The target is a DUF86 domain-containing protein from Actinomycetes.

Target sequence: MTSADLLAGLVRALDHLAELTALGRERFDADVLVRLAVERLWITAGNYAGAYRVAAGVEAGTEPWSELYGYRNVLAHMLPEEISDDRVWFETVERAQRLRDELPDYP

Starting nanobody, numbered sequentially along the chain: QVQLVESGGGLVQAGDSLRLSCAASGLTYILRAMGWFRQAPGREREFVASIRWSGKANYGTDSVKGRFAISRDNAKNTMYLQMNSLKPEDTAVYYCAAGRRKRLELSVDYWGQGTQVTVSS

Structure prediction before any mutation:
Amino acid sequence: MTSADLLAGLVRALDHLAELTALGRERFDADVLVRLAVERLWITAGNYAGAYRVAAGVEAGTEPWSELYGYRNVLAHMLPEEISDDRVWFETVERAQRLRDELPDYP
Amino acid sequence: QVQLVESGGGLVQAGDSLRLSCAASGLTYILRAMGWFRQAPGREREFVASIRWSGKANYGTDSVKGRFAISRDNAKNTMYLQMNSLKPEDTAVYYCAAGRRKRLELSVDYWGQGTQVTVSS
């Protein structure tokens, strides 16, 4: 995959996160499939961010790539019982649109 | 799949203020920038101002700097253009615009229908 393809995939994952939070907190609380999708999308976004950083030659530790990959690592290594749904909700609402705004434009 | 609806235009006297609003609906989370263009009779449409989700603003010409201020309310998907010290040369149709790229002045994906601003002397 090209770096442009990887960036497009990252943007798509963040847009899906925004779409899911737009369903609202009540829907997130009521629907385990929505919660699982949010968690998986964050892991997907971090995977694209890690791959993009390497493909585009970006120095390790550079933002927003470091934050995206770091959050992926947190979620990927937690047991389901360790995951706070409340924390995931607040972090998704705070992070998804902010991180999207920090990305370069894709072609 | 994004709709933009302007409001707040009208007839005012030189020196007055107006605030334009633009409400975005539909797939608004794909937008990276929103802003305003204007078109006076017989002239080309010109960039006035843009704003990103972060609140970072960009302004077109020196003639609007210091008089116009763009802002946005992310919770409402609405942006505003505060126009102060209006002059007859500000008379134009003002168009809400939005884009999937940061540089709205270079690439617009969605347009509103426009709102008339008329400034009499």

Every structure and binding effect described here is a computed prediction, and none is measured.

For this binder, S54->G with N58->K is predicted to hinder binding. In the starting design, S54 in CDR2 hydrogen-bonds to target D101, while N58 makes no consistent contact. Glycine removes the hydroxyl and lysine adds a positive charge, but the mutant has no reliable pose to show which change matters. The starting design remains the current lead.

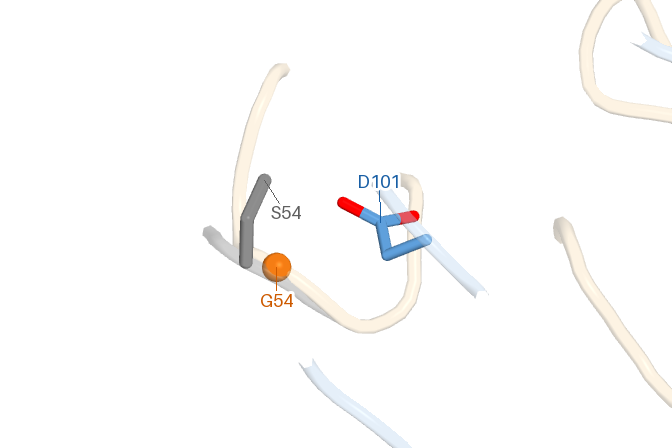
Binder S54->G is shown beside target D101, with the old side chain in gray, the new residue in orange and the target in blue. Throughout, dashed lines are the polar contacts of just the one model drawn; the discussion ignores those that don't recur across predictions.

Introduced into the binder, Y29->W and L31->A compromise the predicted affinity. In CDR1, Y29 rests against target D15, A18 and E19, and L31 only grazes target R100. The mutant cannot be placed with confidence. The larger indole may fit the tyrosine's site poorly, or alanine may leave the loop less well supported.

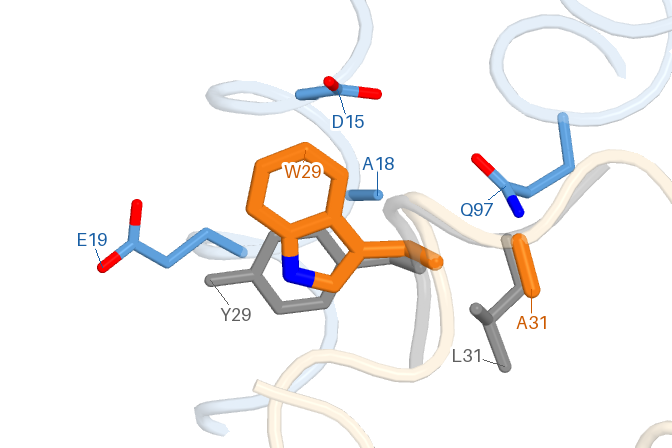
Y29->W and L31->A are laid onto the starting pose near target D15, A18, E19 and Q97.

In terms of modelled binding, Y29->N, R32->F and R101->H are a step backward from the current lead. Binder R32 in CDR1 hydrogen-bonds to the backbone of target R100, L103 and P104 and forms a salt bridge with D105. Binder R101 in CDR3 bonds to the backbone of target Y106 and P107. Phenylalanine cannot donate side-chain hydrogen bonds, histidine has less reach than arginine, and asparagine gives up the ring at position 29. Any of these losses could explain why no dependable pose emerges.

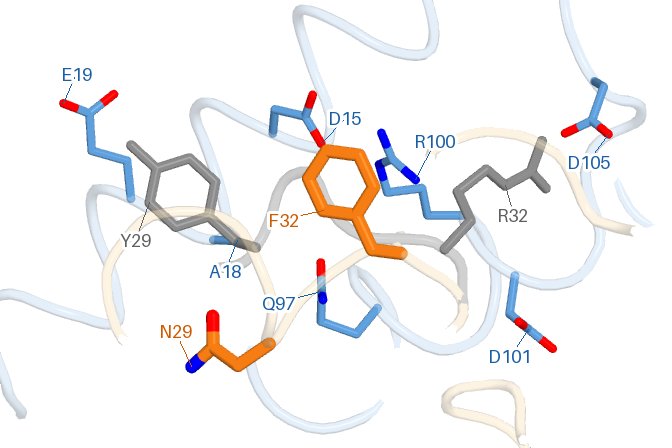
R32->F and Y29->N are overlaid on the starting pose with target D15, A18, E19, R100 and D105.

Together, I30->Y, L31->S and S54->Y are predicted to hinder binding severely. Binder I30 bonds to target R100 through its backbone, L31 brushes the same residue, and S54 bonds to target D101. The mutant's position on the target is uncertain, but two new aromatic rings might crowd places where the loops need to approach closely.

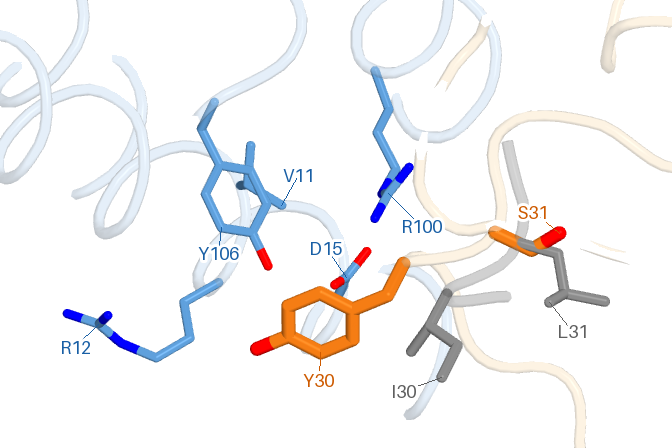
I30->Y and L31->S are placed on the starting pose beside target V11, R12, D15, R100 and Y106.

With Y29->N and L31->W, the computed affinity is badly compromised. The pair takes away the ring that lies against target D15, A18 and E19 and puts a bulky one at a position that hardly reaches the target. No trustworthy pose results, which suggests that aromatic bulk cannot simply be moved along CDR1.

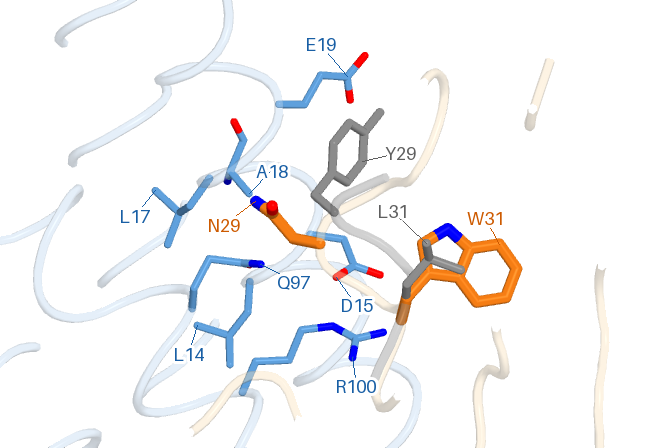
Y29->N and L31->W are laid onto the starting pose among target residues including D15, A18, E19, Q97 and R100.

In terms of predicted binding, R52->M with S54->G is a large improvement over the current lead. Both CDR2 positions face target D101. Methionine gives up the arginine's salt bridge but still lies against the aspartate, and glycine replaces the serine's hydrogen bond with one from its backbone. The CDR1 contacts change too: Y29 leaves target A18 and E19 for R12 and gains a backbone hydrogen bond to target Y106, while L31 gains one to target R100. Binder R32 no longer packs against that arginine.

A plausible reading is that a slimmer CDR2 lets the binder settle where its main chain can bond to the target. Since S54->G also appears in the weaker mutant with N58->K, its value may depend on its partner, and neither substitution earns the credit alone. Both are carried forward.

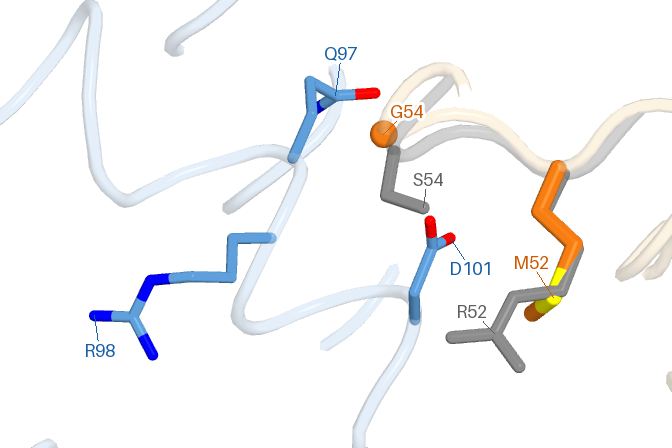
R52->M and S54->G are shown near target Q97, R98 and D101, with the old binder laid onto the new pose.

For this binder, I30->S, L31->I and M34->L are expected to help binding. Their own contacts stay the same: position 30 grazes target Y106, position 31 keeps its backbone bond to target R100, and position 34 has no persistent contact. Nearby, binder Y29 gains packing against target V11. The substitutions may adjust the shape of CDR1, though the contacts do not reveal which is responsible. All three join the current lead.

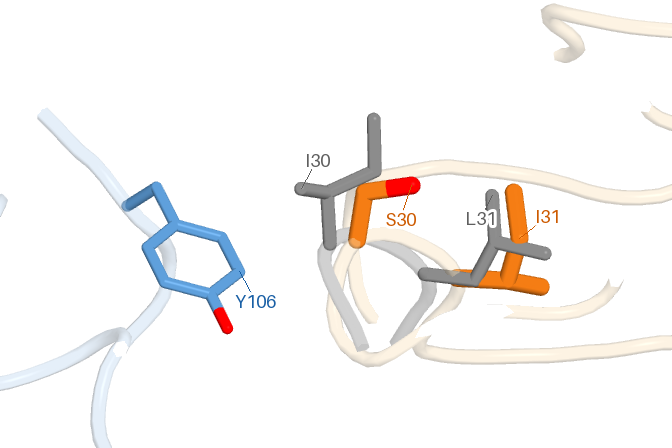
L31->I and I30->S are shown beside target Y106.

Introducing Y29->E, G55->R and K102->I gives a greatly reduced predicted affinity. Binder Y29 now lies on target A8, V11 and R12, a partly nonpolar patch that probably suits a ring better than a carboxylate. K102 in CDR3 hydrogen-bonds to the backbone of target D101 and L103, which an isoleucine side chain cannot do. Arginine also adds bulk where G55 just touches target D101. Without a credible pose for the mutant, these remain possible causes.

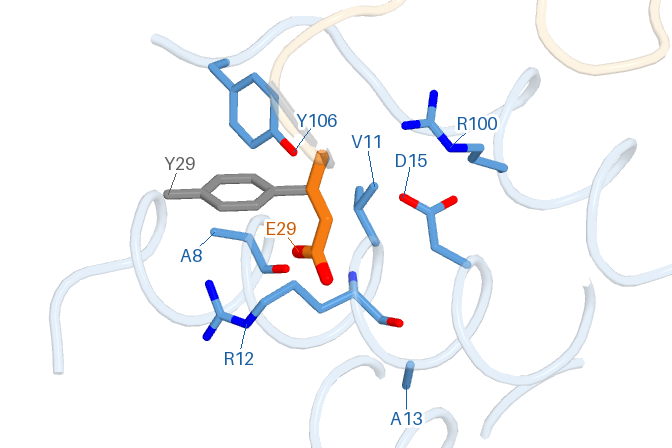
Y29->E is overlaid on the current lead's pose with target residues including A8, V11, R12 and Y106.

In computed binding, T28->N is an improvement over the current lead. Threonine at this CDR1 position only skims target D15 and R100, whereas asparagine makes a backbone hydrogen bond to target R100. The gain belongs to this one substitution. Because the bond comes from the main chain, the likely benefit is a local conformation that asparagine adopts more easily than beta-branched threonine. N28 is carried forward.

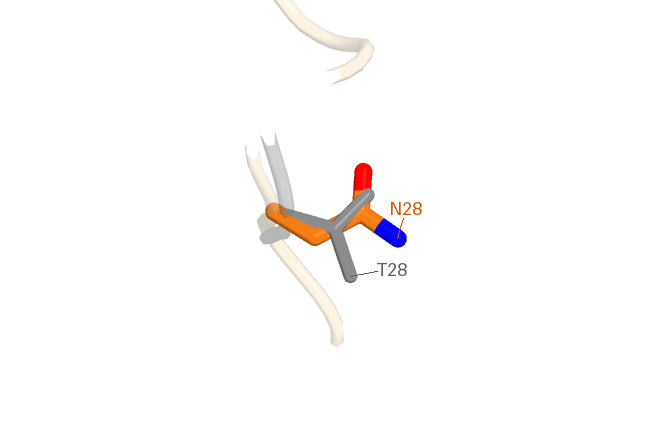
T28->N is shown with no target residue close enough to be drawn.

The combination of N28->H, S30->W and K102->Y is predicted to hinder binding strongly. It replaces the asparagine that bonds to target R100, puts an indole where serine lightly touches target Y106, and removes the amine that reaches the backbone of target D101 and L103. The modelled placement is unreliable, so crowding in CDR1 cannot be separated from lost hydrogen bonds in CDR3.

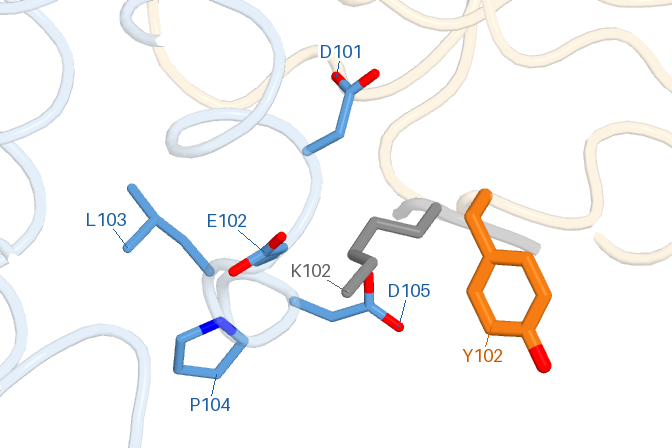
K102->Y is shown against target D101, E102, L103, P104 and D105.

Introduced together, Y29->L, I31->T and G55->D leave the modelled affinity heavily compromised. In the current lead, Y29 contacts target A8, V11, R12 and Y106, and I31 bonds through its backbone to target R100. The mutant has no well-defined pose. Leucine may cover too little of the tyrosine's patch, threonine may support the loop less well, and aspartate at position 55 could repel target D101.

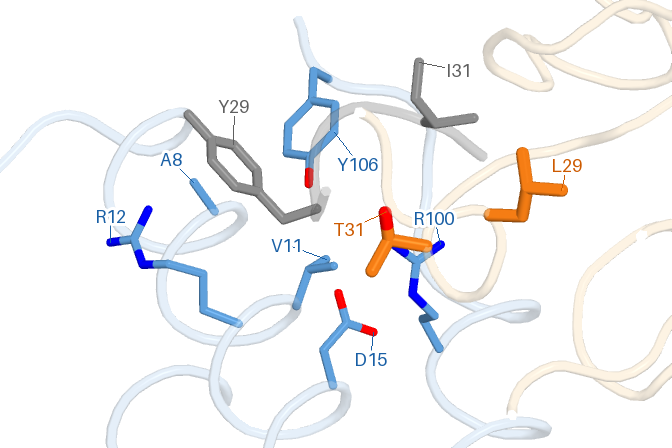
Y29->L and I31->T are laid onto the current lead's pose near target A8, V11, R12, D15, R100 and Y106.

For predicted binding, Y29->I with K102->D is a long step backward from the current lead. Isoleucine offers a compact, branched surface where a flat ring lies on target A8, V11, R12 and Y106. Aspartate cannot donate lysine's hydrogen bonds, and it would bring a negative charge near target D101 and D105. Either mismatch could account for the lack of a convincing complex.

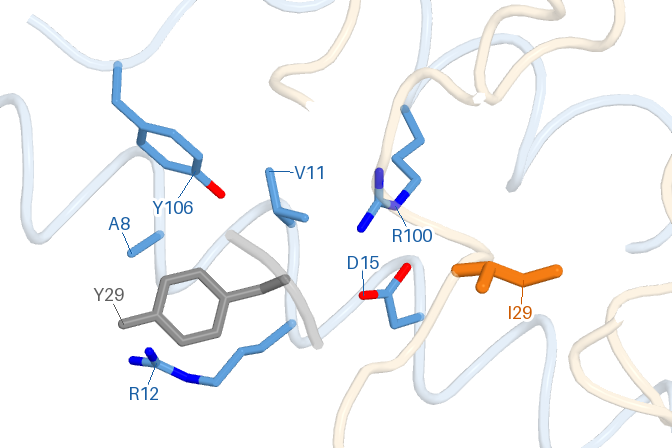
Y29->I is placed on the current lead's pose beside target A8, V11, R12, D15, R100 and Y106.

On its own, R101->M is predicted to hinder binding greatly. In the current lead, this CDR3 arginine lies against target D105 and forms a salt bridge with it. Methionine keeps much of the length but none of the charge, and the mutant cannot be reliably positioned, so the charge pairing probably matters. The same exchange is part of a large predicted gain at binder position 52, a reminder that salt bridges need not be equally valuable.

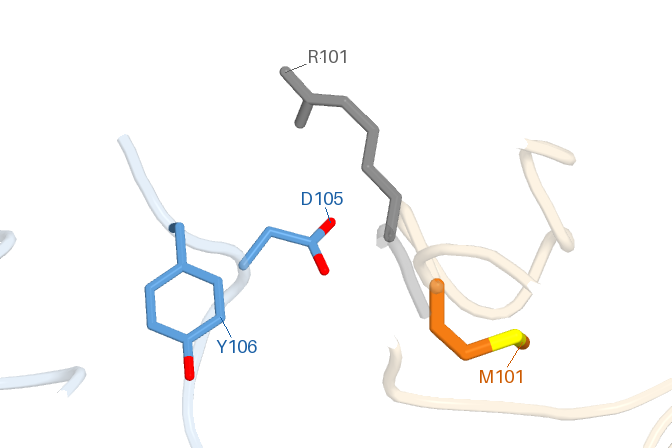
R101->M is overlaid on the current lead's pose next to target D105 and Y106.

Made in the binder's CDR3, R100->L, R101->N and K102->R give a sharply lower computed affinity. Binder R100 has only glancing contact with target D105 and Y106, while R101 pairs with D105 and K102 bonds to the target backbone. Again no secure pose is found. Losing the charge at position 101 is a likely cause, given the methionine result, although the other substitutions may contribute.

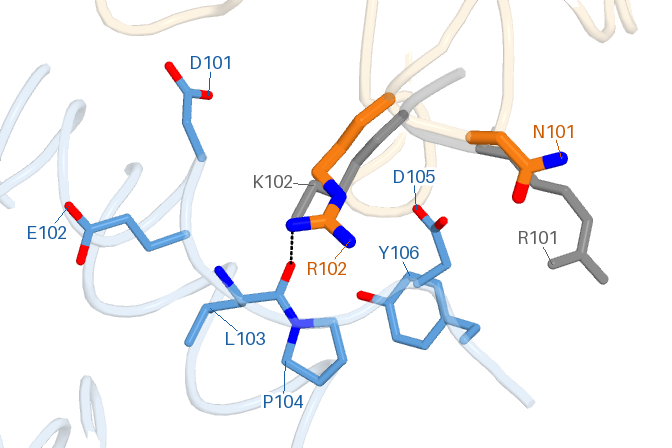
K102->R and R101->N are shown along target D101 through Y106.

In terms of expected binding, K102->R alone is a step backward from the current lead. Arginine keeps the hydrogen bond to the backbone of target L103, as well as the bond from its own backbone to D105. It adds packing against target L103 and P104 and a salt bridge with D105, but loses the bond to the backbone of target D101. Lysine's compact amine may fit between the two carbonyls better than a broad guanidinium does, and the new salt bridge apparently does not compensate.

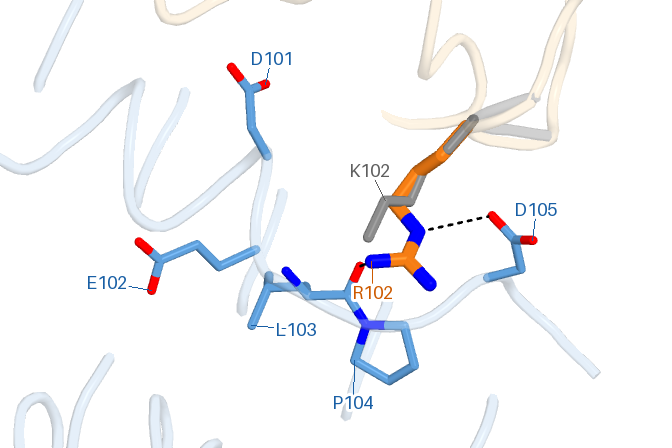
K102->R is shown with target D101, E102, L103, P104 and D105.

For this binder, I31->L, G55->F and K102->F are predicted to hinder binding by a wide margin. Leucine at position 31 makes the backbone bond to target R100 in an earlier lead, so it is the least likely cause. The phenylalanines add bulk near target D101 and remove lysine's bonds to the target backbone, and either change could explain why the mutant's pose is unresolved.

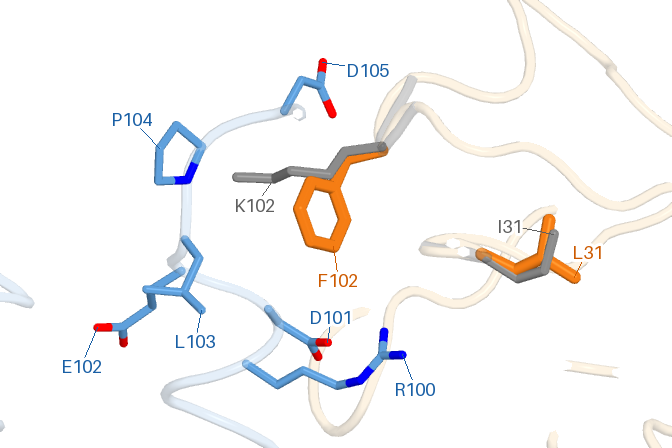
K102->F and I31->L are laid onto the current lead's pose along target R100 through D105.

The best design overall carries T28->N, I30->S, L31->I, M34->L, R52->M and S54->G. It is predicted to bind far better than the starting nanobody, and its interface is modelled with confidence.

Final sequence: QVQLVESGGGLVQAGDSLRLSCAASGLNYSIRALGWFRQAPGREREFVASIMWGGKANYGTDSVKGRFAISRDNAKNTMYLQMNSLKPEDTAVYYCAAGRRKRLELSVDYWGQGTQVTVSS

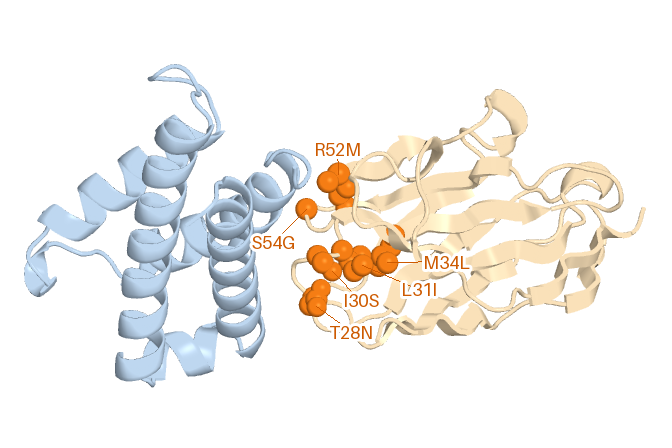
The final complex is shown with the target in pale blue, the binder in pale orange and the side chains that differ from the start as orange spheres.

The predictions favor a binder that hydrogen-bonds along target R100 through Y106, often using the main chain of one partner or the other. In CDR3, they favor arginine at position 101 to pair with target D105, and lysine specifically at 102 to reach the backbone of target D101 and L103. In CDR1, they favor asparagine at 28, which joins I31 in making backbone bonds to target R100. The preferences at 28, 101 and 102 rest on single substitutions and are the clearest.

The evidence elsewhere comes from combined changes. It favors keeping binder Y29 against target A8, V11, R12 and Y106, and binder R32 as a donor to the target backbone despite the like charge of nearby target R100. S30, I31 and L34 are favored as a set, as are M52 and G54 around target D101. Binder W53 lies against target Q97 and R100, and framework N74 bonds to target Q97, though neither is tested by substitution.

The changes to avoid, on these predictions, are removing the charge at binder position 101 and replacing the lysine at 102, even with arginine. Mutants that replace Y29, or put large side chains at 30, 54 or 55, are also consistently predicted to bind less well, although each carries other substitutions too.